# Mutating a minibinder against a DUF4031 protein

A tryptophan on a target strand, surrounded by binder leucines and aromatic rings, was the landmark of this site. The target was a DUF4031 domain-containing protein from Actinomycetota, and the binder was a helical miniprotein of 65 residues.

Target sequence: MTVLVDEAVWPWRGARWAHLVSDESVAELHAFARRLGLRRMAFQGDHYDIPTDVRERALALGAEAVRGRDLVRRLRAAGLRLAAPDRPGSWEEVGRWSAPGSRPDLGSMDLVVPGDLAEAFQGVDARWTSVDVVAFHRLVSQRWAEVALVVDDDEGVVLVGDVPAGVEVRCHDDRLVELLTPRRRETR

Starting binder: EFEFLKKLFNNLDFYYDFADTPEGKELLEDLEEAEKEGNDEGYKKAVKRLKKIVKKNKKIFKKED

Folding the sequences together gives this model.
């Protein structure tokens, strides 16, 4: 196991926060994060930000507690520490459909929701009278952005069927489906 | 303020150099206490103190990687 956590000392939004990394690969980190039930949107390019309760579950699943300087050293030694210009920016909400009554037609909103996400969304089954559908955008590098579509409902949300290649999917407790795809930035 | 704080937390080299000092620990406690109490003025003061520390260490921020 090469998944590491540091000490949860950073106070934010009523919790203390730590970092979760892999010193082997981003793929290992994502696999471990899925076992923790982490949102893909919590991924910061080379780590996840995790609150104390998630940190405790990570330790129970076999993550190694280390001092933060050792975390950074091992991340760099693996060639996985991103330089500052290559780190993702913050998520910005760019679209919202709250309790729309029927499945919204996201295909007509290509400037907000890329076509592959709109296609993946066709496989989402929800109660359209109570669901929230939210689109988010962030810059991740000079050439790339990411768009995420989050479908959330206490009455139940599931994904049925396959999604287009390149669309990342996470499902959380049959109440939230998270779809994410990279998007090339315009060069202007 | 949220963007500044998030950027700082994700600047791992600066964060660990800062968070392990007695001054850093006190400042993080002040931020936490102000947030819990809804003390907007205390929170803003703590953020200003943190910005001064960052300003003092600008080259670490720019050359972390």
């Amino acid at each position: 196991m090469t998944v590491l956590v540091d000490e949860a000392v950073w106070p934010w939004r009523g919790a203390r926060w730590a970092h979760l990394v892999s010193d082997e690969s981003v793929a290992e980190l994502h696999a471990f994060a899925r076992r923790l039930g982490l949102r893909r949107m919590a991924f910061q390019g080379d780590h996840y930000d995790i609150p104390t309760d998630v940190r405790e579950r990570a330790l129970a699943l076999g993550a190694e507690a280390v001092r933060g300087r050792d975390l950074v050293r091992r991340l760099r030694a693996a060639g996985l520490r991103l330089a500052a210009p290559d780190r993702p920016g913050s998520w910005e909400e760019v679209g919202r459909w709250s309790a729309p009554g029927s499945r919204p037609d996201l295909g007509s909103m290509d400037l907000v929701v890329p076509g592959d996400l709109a296609e993946a969304f066709q496989g989402v089954d929800a109660r359209w009278t109570s669901v929230d559908v939210v689109a988010f955008h962030r810059l991740v590098s000079q050439r790339w952005a990411e768009v995420a579509l989050v479908v959330d409902d206490d009455e139940g949300v599931v994904l049925v069927g396959d999604v287009p290649a390149g669309v990342e999917v996470r499902c959380h407790d049959d109440r939230l489906v998270e779809l994410l795809t990279p998007r090339r930035r315009e060069t202007r | 303020e949220f963007e500044f704080l998030k950027k700082l937390f994700n600047n791992l080299d600066f964060y660990y150099d800062f968070a392990d000092t007695p001054e850093g620990k006190e400042l993080l406690e002040d931020l936490e206490e102000a947030e819990k109490e809804g003390n907007d003025e205390g929170y803003k003061k703590a953020v200003k103190r943190l910005k001064k520390i960052v300003k003092k260490n600008k080259k670490i921020f720019k050359k972390e990687d």

All structures and binding outcomes were computational predictions, untested by experiment. That tryptophan, target Trp10, lay near His19 and several arginines. Each mutant was built on and compared with the working design, the best so far.

## p.Phe9Leu, p.Asp13Glu, p.Glu64Asp, p.Asp65Gln

Binder Phe9, in helix 1, filled a pocket of target Trp10, Trp17, Ala18, His19 and Asp49. Binder Asp13 paired with target Arg76, Glu64 with Arg81 and Arg87, and Asp65 hydrogen-bonded to the Ala84 backbone. The mutant ranked level and was set aside. Leu9 kept the pocket contacts except target Ala18, while Glu13 gained the Arg81 salt bridge that Asp64 lost, perhaps compensating.

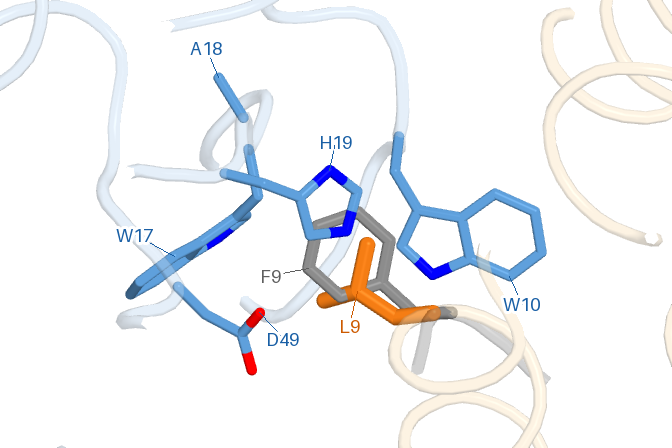
Binder p.Phe9Leu beside target Trp10, Trp17 and His19, with the old side chain gray, the new one orange and target residues blue. Here and below, any dashes link polar atoms that lie close in one sampled model; only those that persist from model to model count as bonds in the text.

## p.Phe9Gln

A polar amide replaced the binder ring lying between target Trp10, Trp17 and His19. The mutant underperformed in silico. No reliable binding pose emerged, suggesting that the pocket needed a hydrophobic occupant.

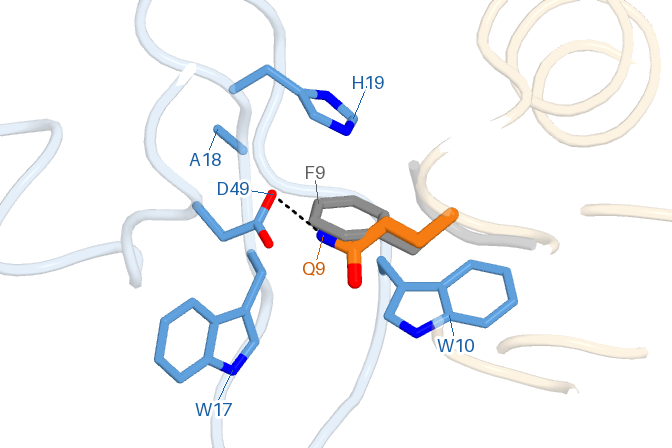
Binder p.Phe9Gln with target Trp10, Trp17 and His19.

## p.Glu35Met

Binder Glu35, in helix 3, hydrogen-bonded to the backbone of target Arg13 and Gly14. Predicted binding was essentially unchanged. Met35 rested against target Pro11 instead, apparently an even trade of polar for nonpolar contact.

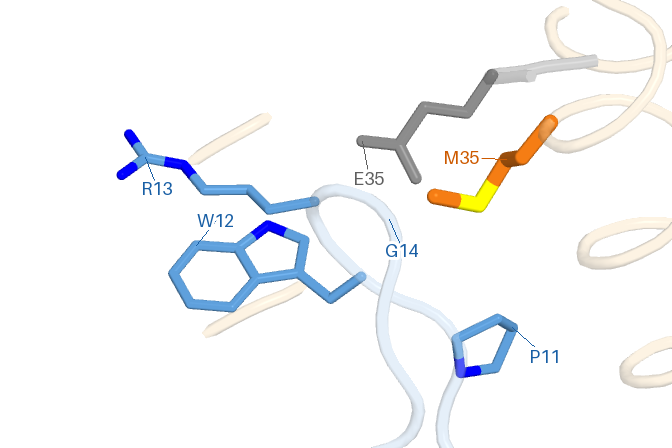
Binder p.Glu35Met with target Pro11, Arg13 and Gly14.

## p.Asp65Glu

The binder's terminal aspartate, hydrogen-bonded to the target Ala84 backbone, was lengthened. The ranking held steady. Glu65 only grazed target Ala84 and Arg87, so the original bond probably contributed little.

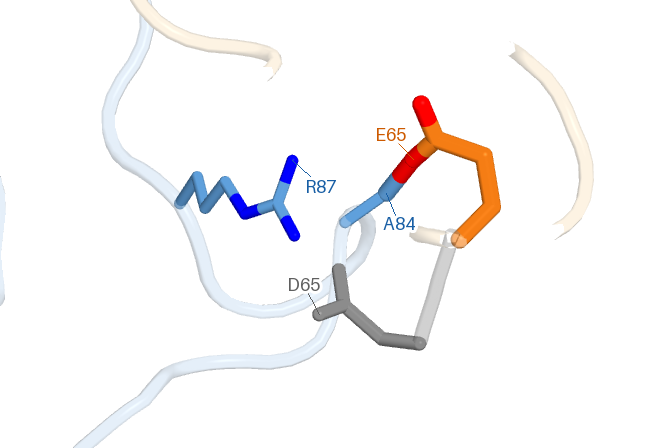
Binder p.Asp65Glu near target Ala84 and Arg87, with the old binder superposed on the new pose.

## p.Tyr16Asp

Binder Tyr16, in helix 2, hydrogen-bonded to target Asp6 and His19 and lay against Gly68 and Val72. This mutation was predicted to diminish binding. The mutant could not be placed with confidence, plausibly because it had lost the ring and brought negative charge near target Asp6.

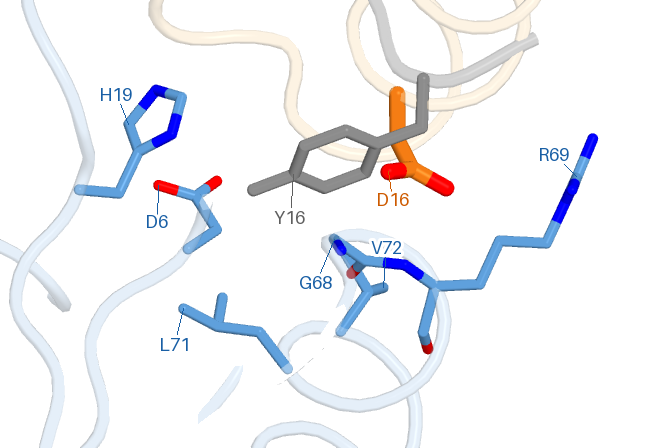
Binder p.Tyr16Asp with target Asp6, His19, Gly68 and Val72.

## p.Phe9Ala

The binder ring contacting target Trp10, Trp17 and His19 was cut back to a methyl group. The mutant ranked worse. Its pose was uncertain, and alanine was probably too small for the pocket despite being nonpolar.

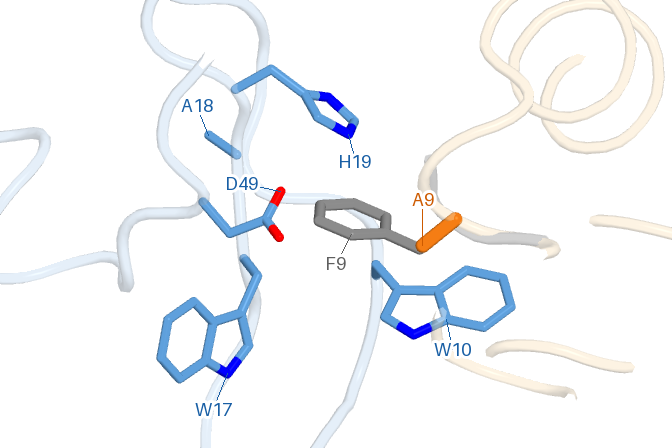
Binder p.Phe9Ala with target Trp10, Trp17 and His19.

## p.Glu35Gln

Binder Glu35, bonded to the target's Arg13–Gly14 backbone, lost its charge. The mutant performed on a par in silico. Gln35 hydrogen-bonded to the target Pro11 backbone instead, again suggesting a tolerant position.

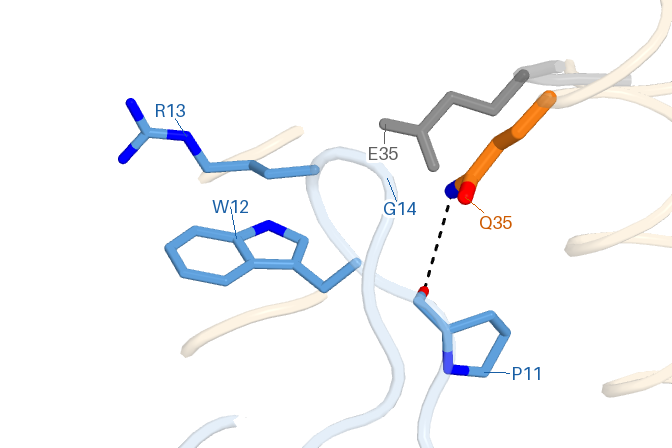
Binder p.Glu35Gln with target Pro11, Arg13 and Gly14.

## p.Ala19Val

Binder Ala19, in helix 2, just brushed target Val9. The mutation was predicted to boost binding greatly, and the mutant became the working design. Val19 reached target Val9 and Trp10, and binder Phe18 also met Trp10. The added nonpolar burial likely outweighed a lost hydrogen bond between binder Tyr16 and target His19.

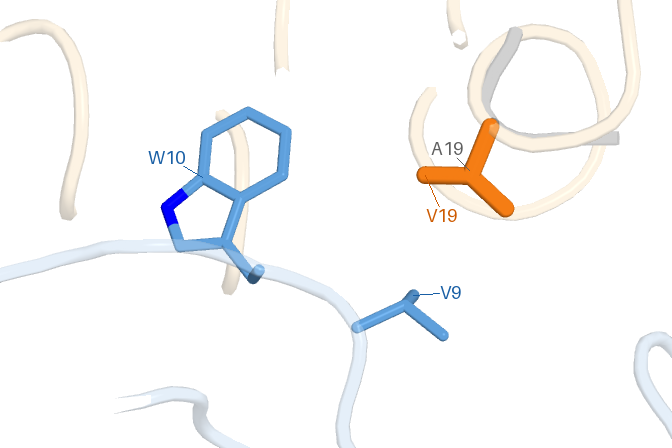
Binder p.Ala19Val with target Val9 and Trp10.

## p.Phe9Met, p.Tyr15Phe, p.Tyr16His, p.Glu32Asn

Binder Phe9 occupied its pocket, Tyr15 touched target Trp10 and His19, Tyr16 spanned Asp6, Gly68, Arg69 and Val72, and Glu32 paired with Arg16. The mutant ranked far worse. Met9 lost side-chain contact with target Ala18 and His19, His16 retained only Arg69, and Asn32 formed no salt bridge. Thinner packing may have been responsible, but no single mutation could be blamed.

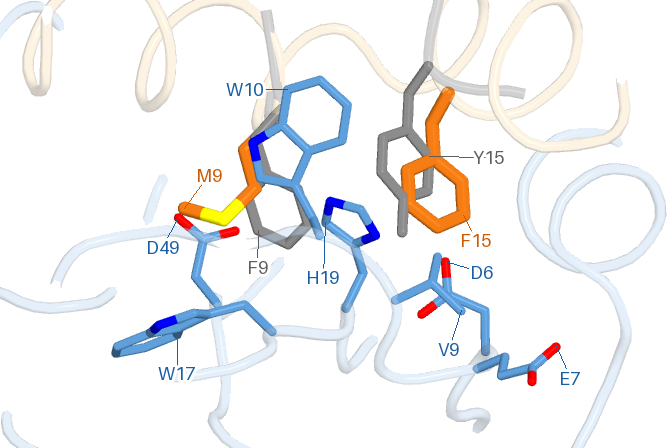
Binder p.Phe9Met and p.Tyr15Phe with target Asp6, Trp10, Trp17 and His19.

## p.Asp17Gln

Binder Asp17, in helix 2, formed a salt bridge with target Arg69. Neutralizing it made no appreciable difference to the ranking. Gln17 hardly reached the arginine, so that pair seemed dispensable.

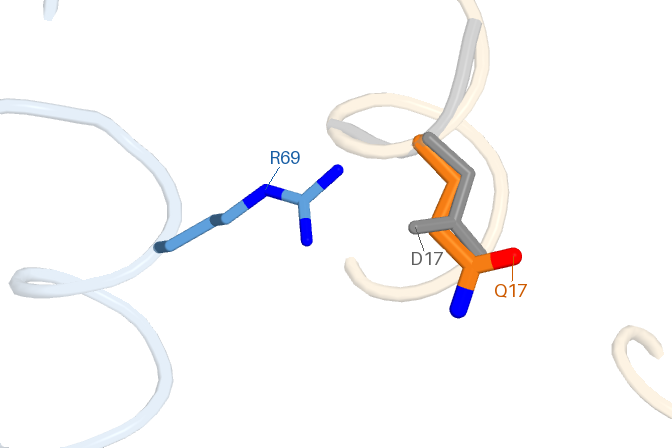
Binder p.Asp17Gln with target Arg69.

## p.Phe2Glu

Binder Phe2, early in helix 1, leaned against target Arg13. The mutant tied with the working design in silico. Glu2 made a salt bridge to the same arginine, which apparently accepted either a ring or an acid.

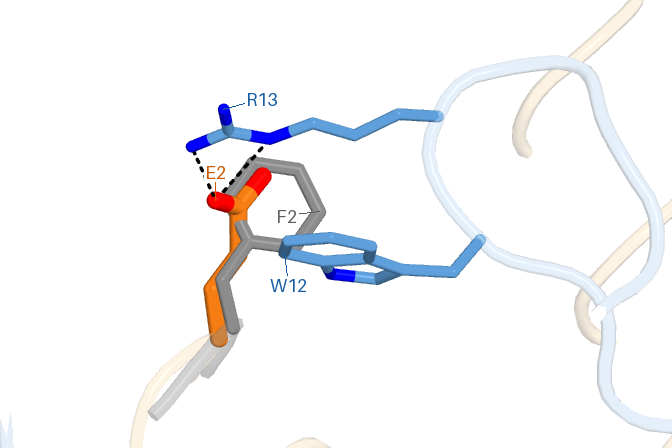
Binder p.Phe2Glu with target Trp12 and Arg13.

## p.Glu1Met, p.Tyr16Phe, p.Val19Ala, p.Glu32Tyr

Binder Glu1 had no stable partner, Tyr16 hydrogen-bonded to target Asp6, Val19 touched Val9 and Trp10, and Glu32 contacted Pro11 and Arg16. The mutant outperformed the working design in silico and replaced it, undoing the earlier valine.

Phe16 nestled against target Asp6, His19, Gly68, Leu71 and Val72. Tyr32 covered target Pro11 and Arg16, while binder Glu29 took over the Arg16 salt bridge. Met1 and Ala19 made no lasting contact. The new aromatic packing may have more than repaid the loss of valine, although the mutations were not tested separately.

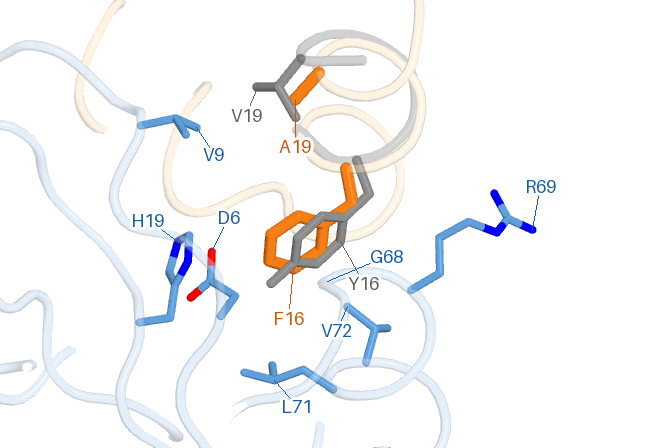
Binder p.Tyr16Phe and p.Val19Ala with target Val9, His19, Leu71 and Val72.

## p.Phe9Gln in the updated design

Binder Phe9 still sat among target Trp10, Trp17, Ala18, His19 and Asp49. With glutamine there, the mutant ranked worse. Gln9 kept target Trp10 and the backbone bond to His19, and added a hydrogen bond to Asp49, which apparently could not replace the ring's broader packing.

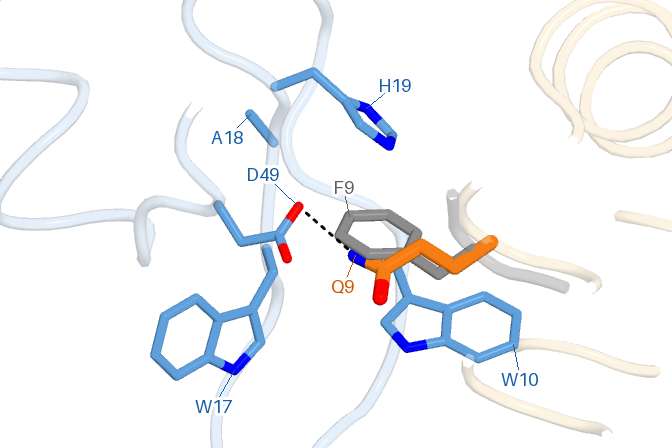
Binder p.Phe9Gln with target Trp10, Trp17, His19 and Asp49.

## p.Asp65Tyr

Binder Asp65 by then only skimmed target Arg87. Tyrosine left predicted binding about where it was. The ring found no consistent partner, as might be expected at a loose chain end.

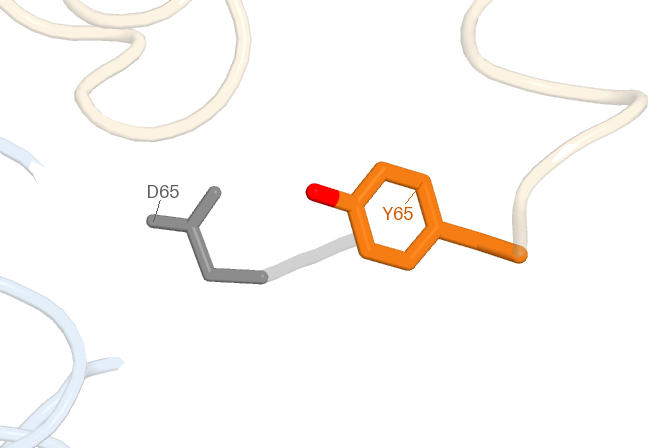
Binder p.Asp65Tyr, with the old binder superposed on the new pose and no target residue close enough to draw.

## p.Leu12Phe

Binder Leu12, in helix 2, contacted target His19, Val72 and Arg81. The mutant ranked better and became the working design. Phe12 kept those partners and added target His47, probably filling the space more completely with a flat face suited to histidine and arginine. Binder Asn10 exchanged its hydrogen bond to target His47 for bonds to Arg81 and Arg87.

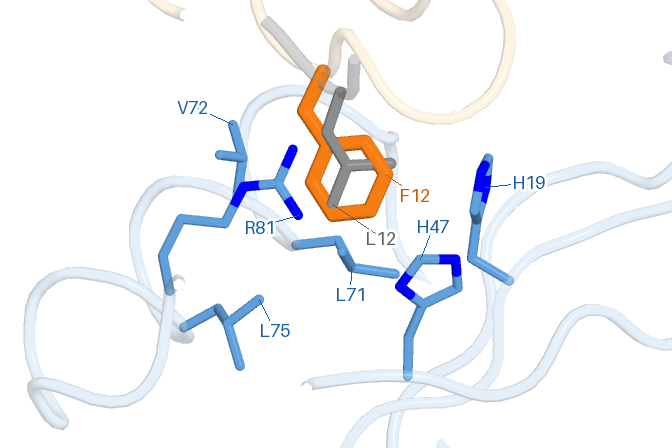
Binder p.Leu12Phe with target His19, His47, Val72 and Arg81.

## p.Leu8Ile, p.Phe9Gln, p.Tyr32Glu, p.Glu64Asp

Binder Leu8 touched target Trp10, Phe9 filled its pocket, Tyr32 covered Pro11, Ala15 and Arg16, and Glu64 paired with Arg76, Arg81 and Arg87. The mutant underperformed severely in silico. The binder adopted a different pose, with Ile8 at target Trp12 and Trp17, Gln9 at Gln44, Glu32 at Arg67 and Asp64 disengaged. Glutamine at position 9 had been unfavorable alone, and the other mutations may have compounded that.

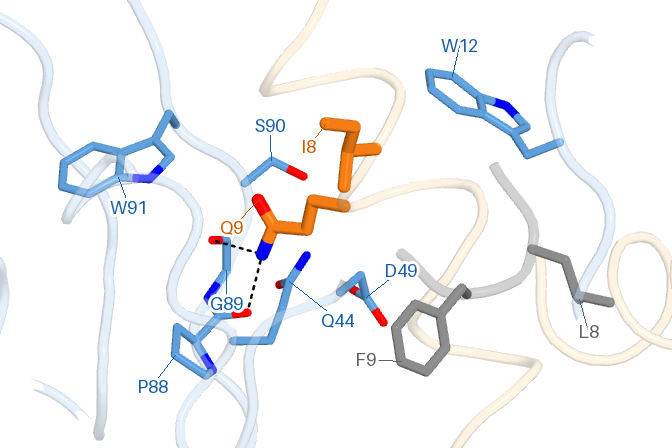
Binder p.Phe9Gln and p.Leu8Ile near target Trp12, Gln44 and Pro88, with the old binder superposed on the new pose.

## p.Lys6Asp, p.Phe9Ser, p.Asp20Glu, p.Glu64Asp

Binder Lys6 grazed target Ser90, Phe9 held the pocket, Asp20 paired with Arg67, and Glu64 with Arg76, Arg81 and Arg87. Together the mutations were predicted to diminish binding. Ser9 packed only against target Trp10, Asp6 stayed marginal, and Asp64 kept only Arg87, although Glu20 gained Arg69. The vacated pocket was a likely cause, but was not isolated here.

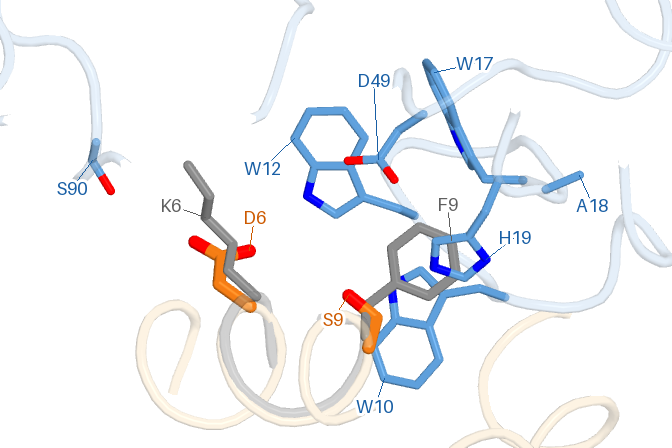
Binder p.Phe9Ser and p.Lys6Asp with target Trp10, Trp17, His19 and Ser90.

## The final design and the target's preferences

The best design carried p.Glu1Met, p.Leu12Phe, p.Tyr16Phe and p.Glu32Tyr. It ranked far better than the start, with a confidently predicted interface.

Final binder: MFEFLKKLFNNFDFYFDFADTPEGKELLEDLYEAEKEGNDEGYKKAVKRLKKIVKKNKKIFKKED

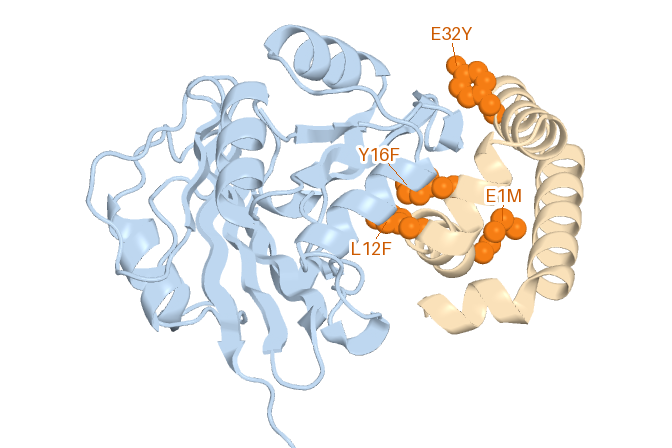
The final complex, with the target pale blue, the binder pale orange and side chains differing from the start as orange spheres.

The predictions favored an aromatic core around target Trp10 and His19. Binder position 9 needed a large hydrophobe: phenylalanine was retained, and leucine was tolerated in one combination. Position 12 preferred phenylalanine to leucine, and position 16 suited tyrosine or phenylalanine against target Gly68 and Val72. Binder Leu5, Leu8, Tyr15 and Leu28 surrounded target Trp10.

Further packing along the target's Val9–Pro11 stretch also appeared favorable. Valine at binder position 19 helped by itself and Tyr32 belonged to an improved combination, but the two were never tried together.

Binder acids complemented the target's arginines, yet positions 2, 17, 35 and 65 accepted substitutions with little predicted effect. The predictions argued most clearly against small or polar residues at position 9 and aspartate at position 16, and gave no sign that extra polar contacts could replace those rings.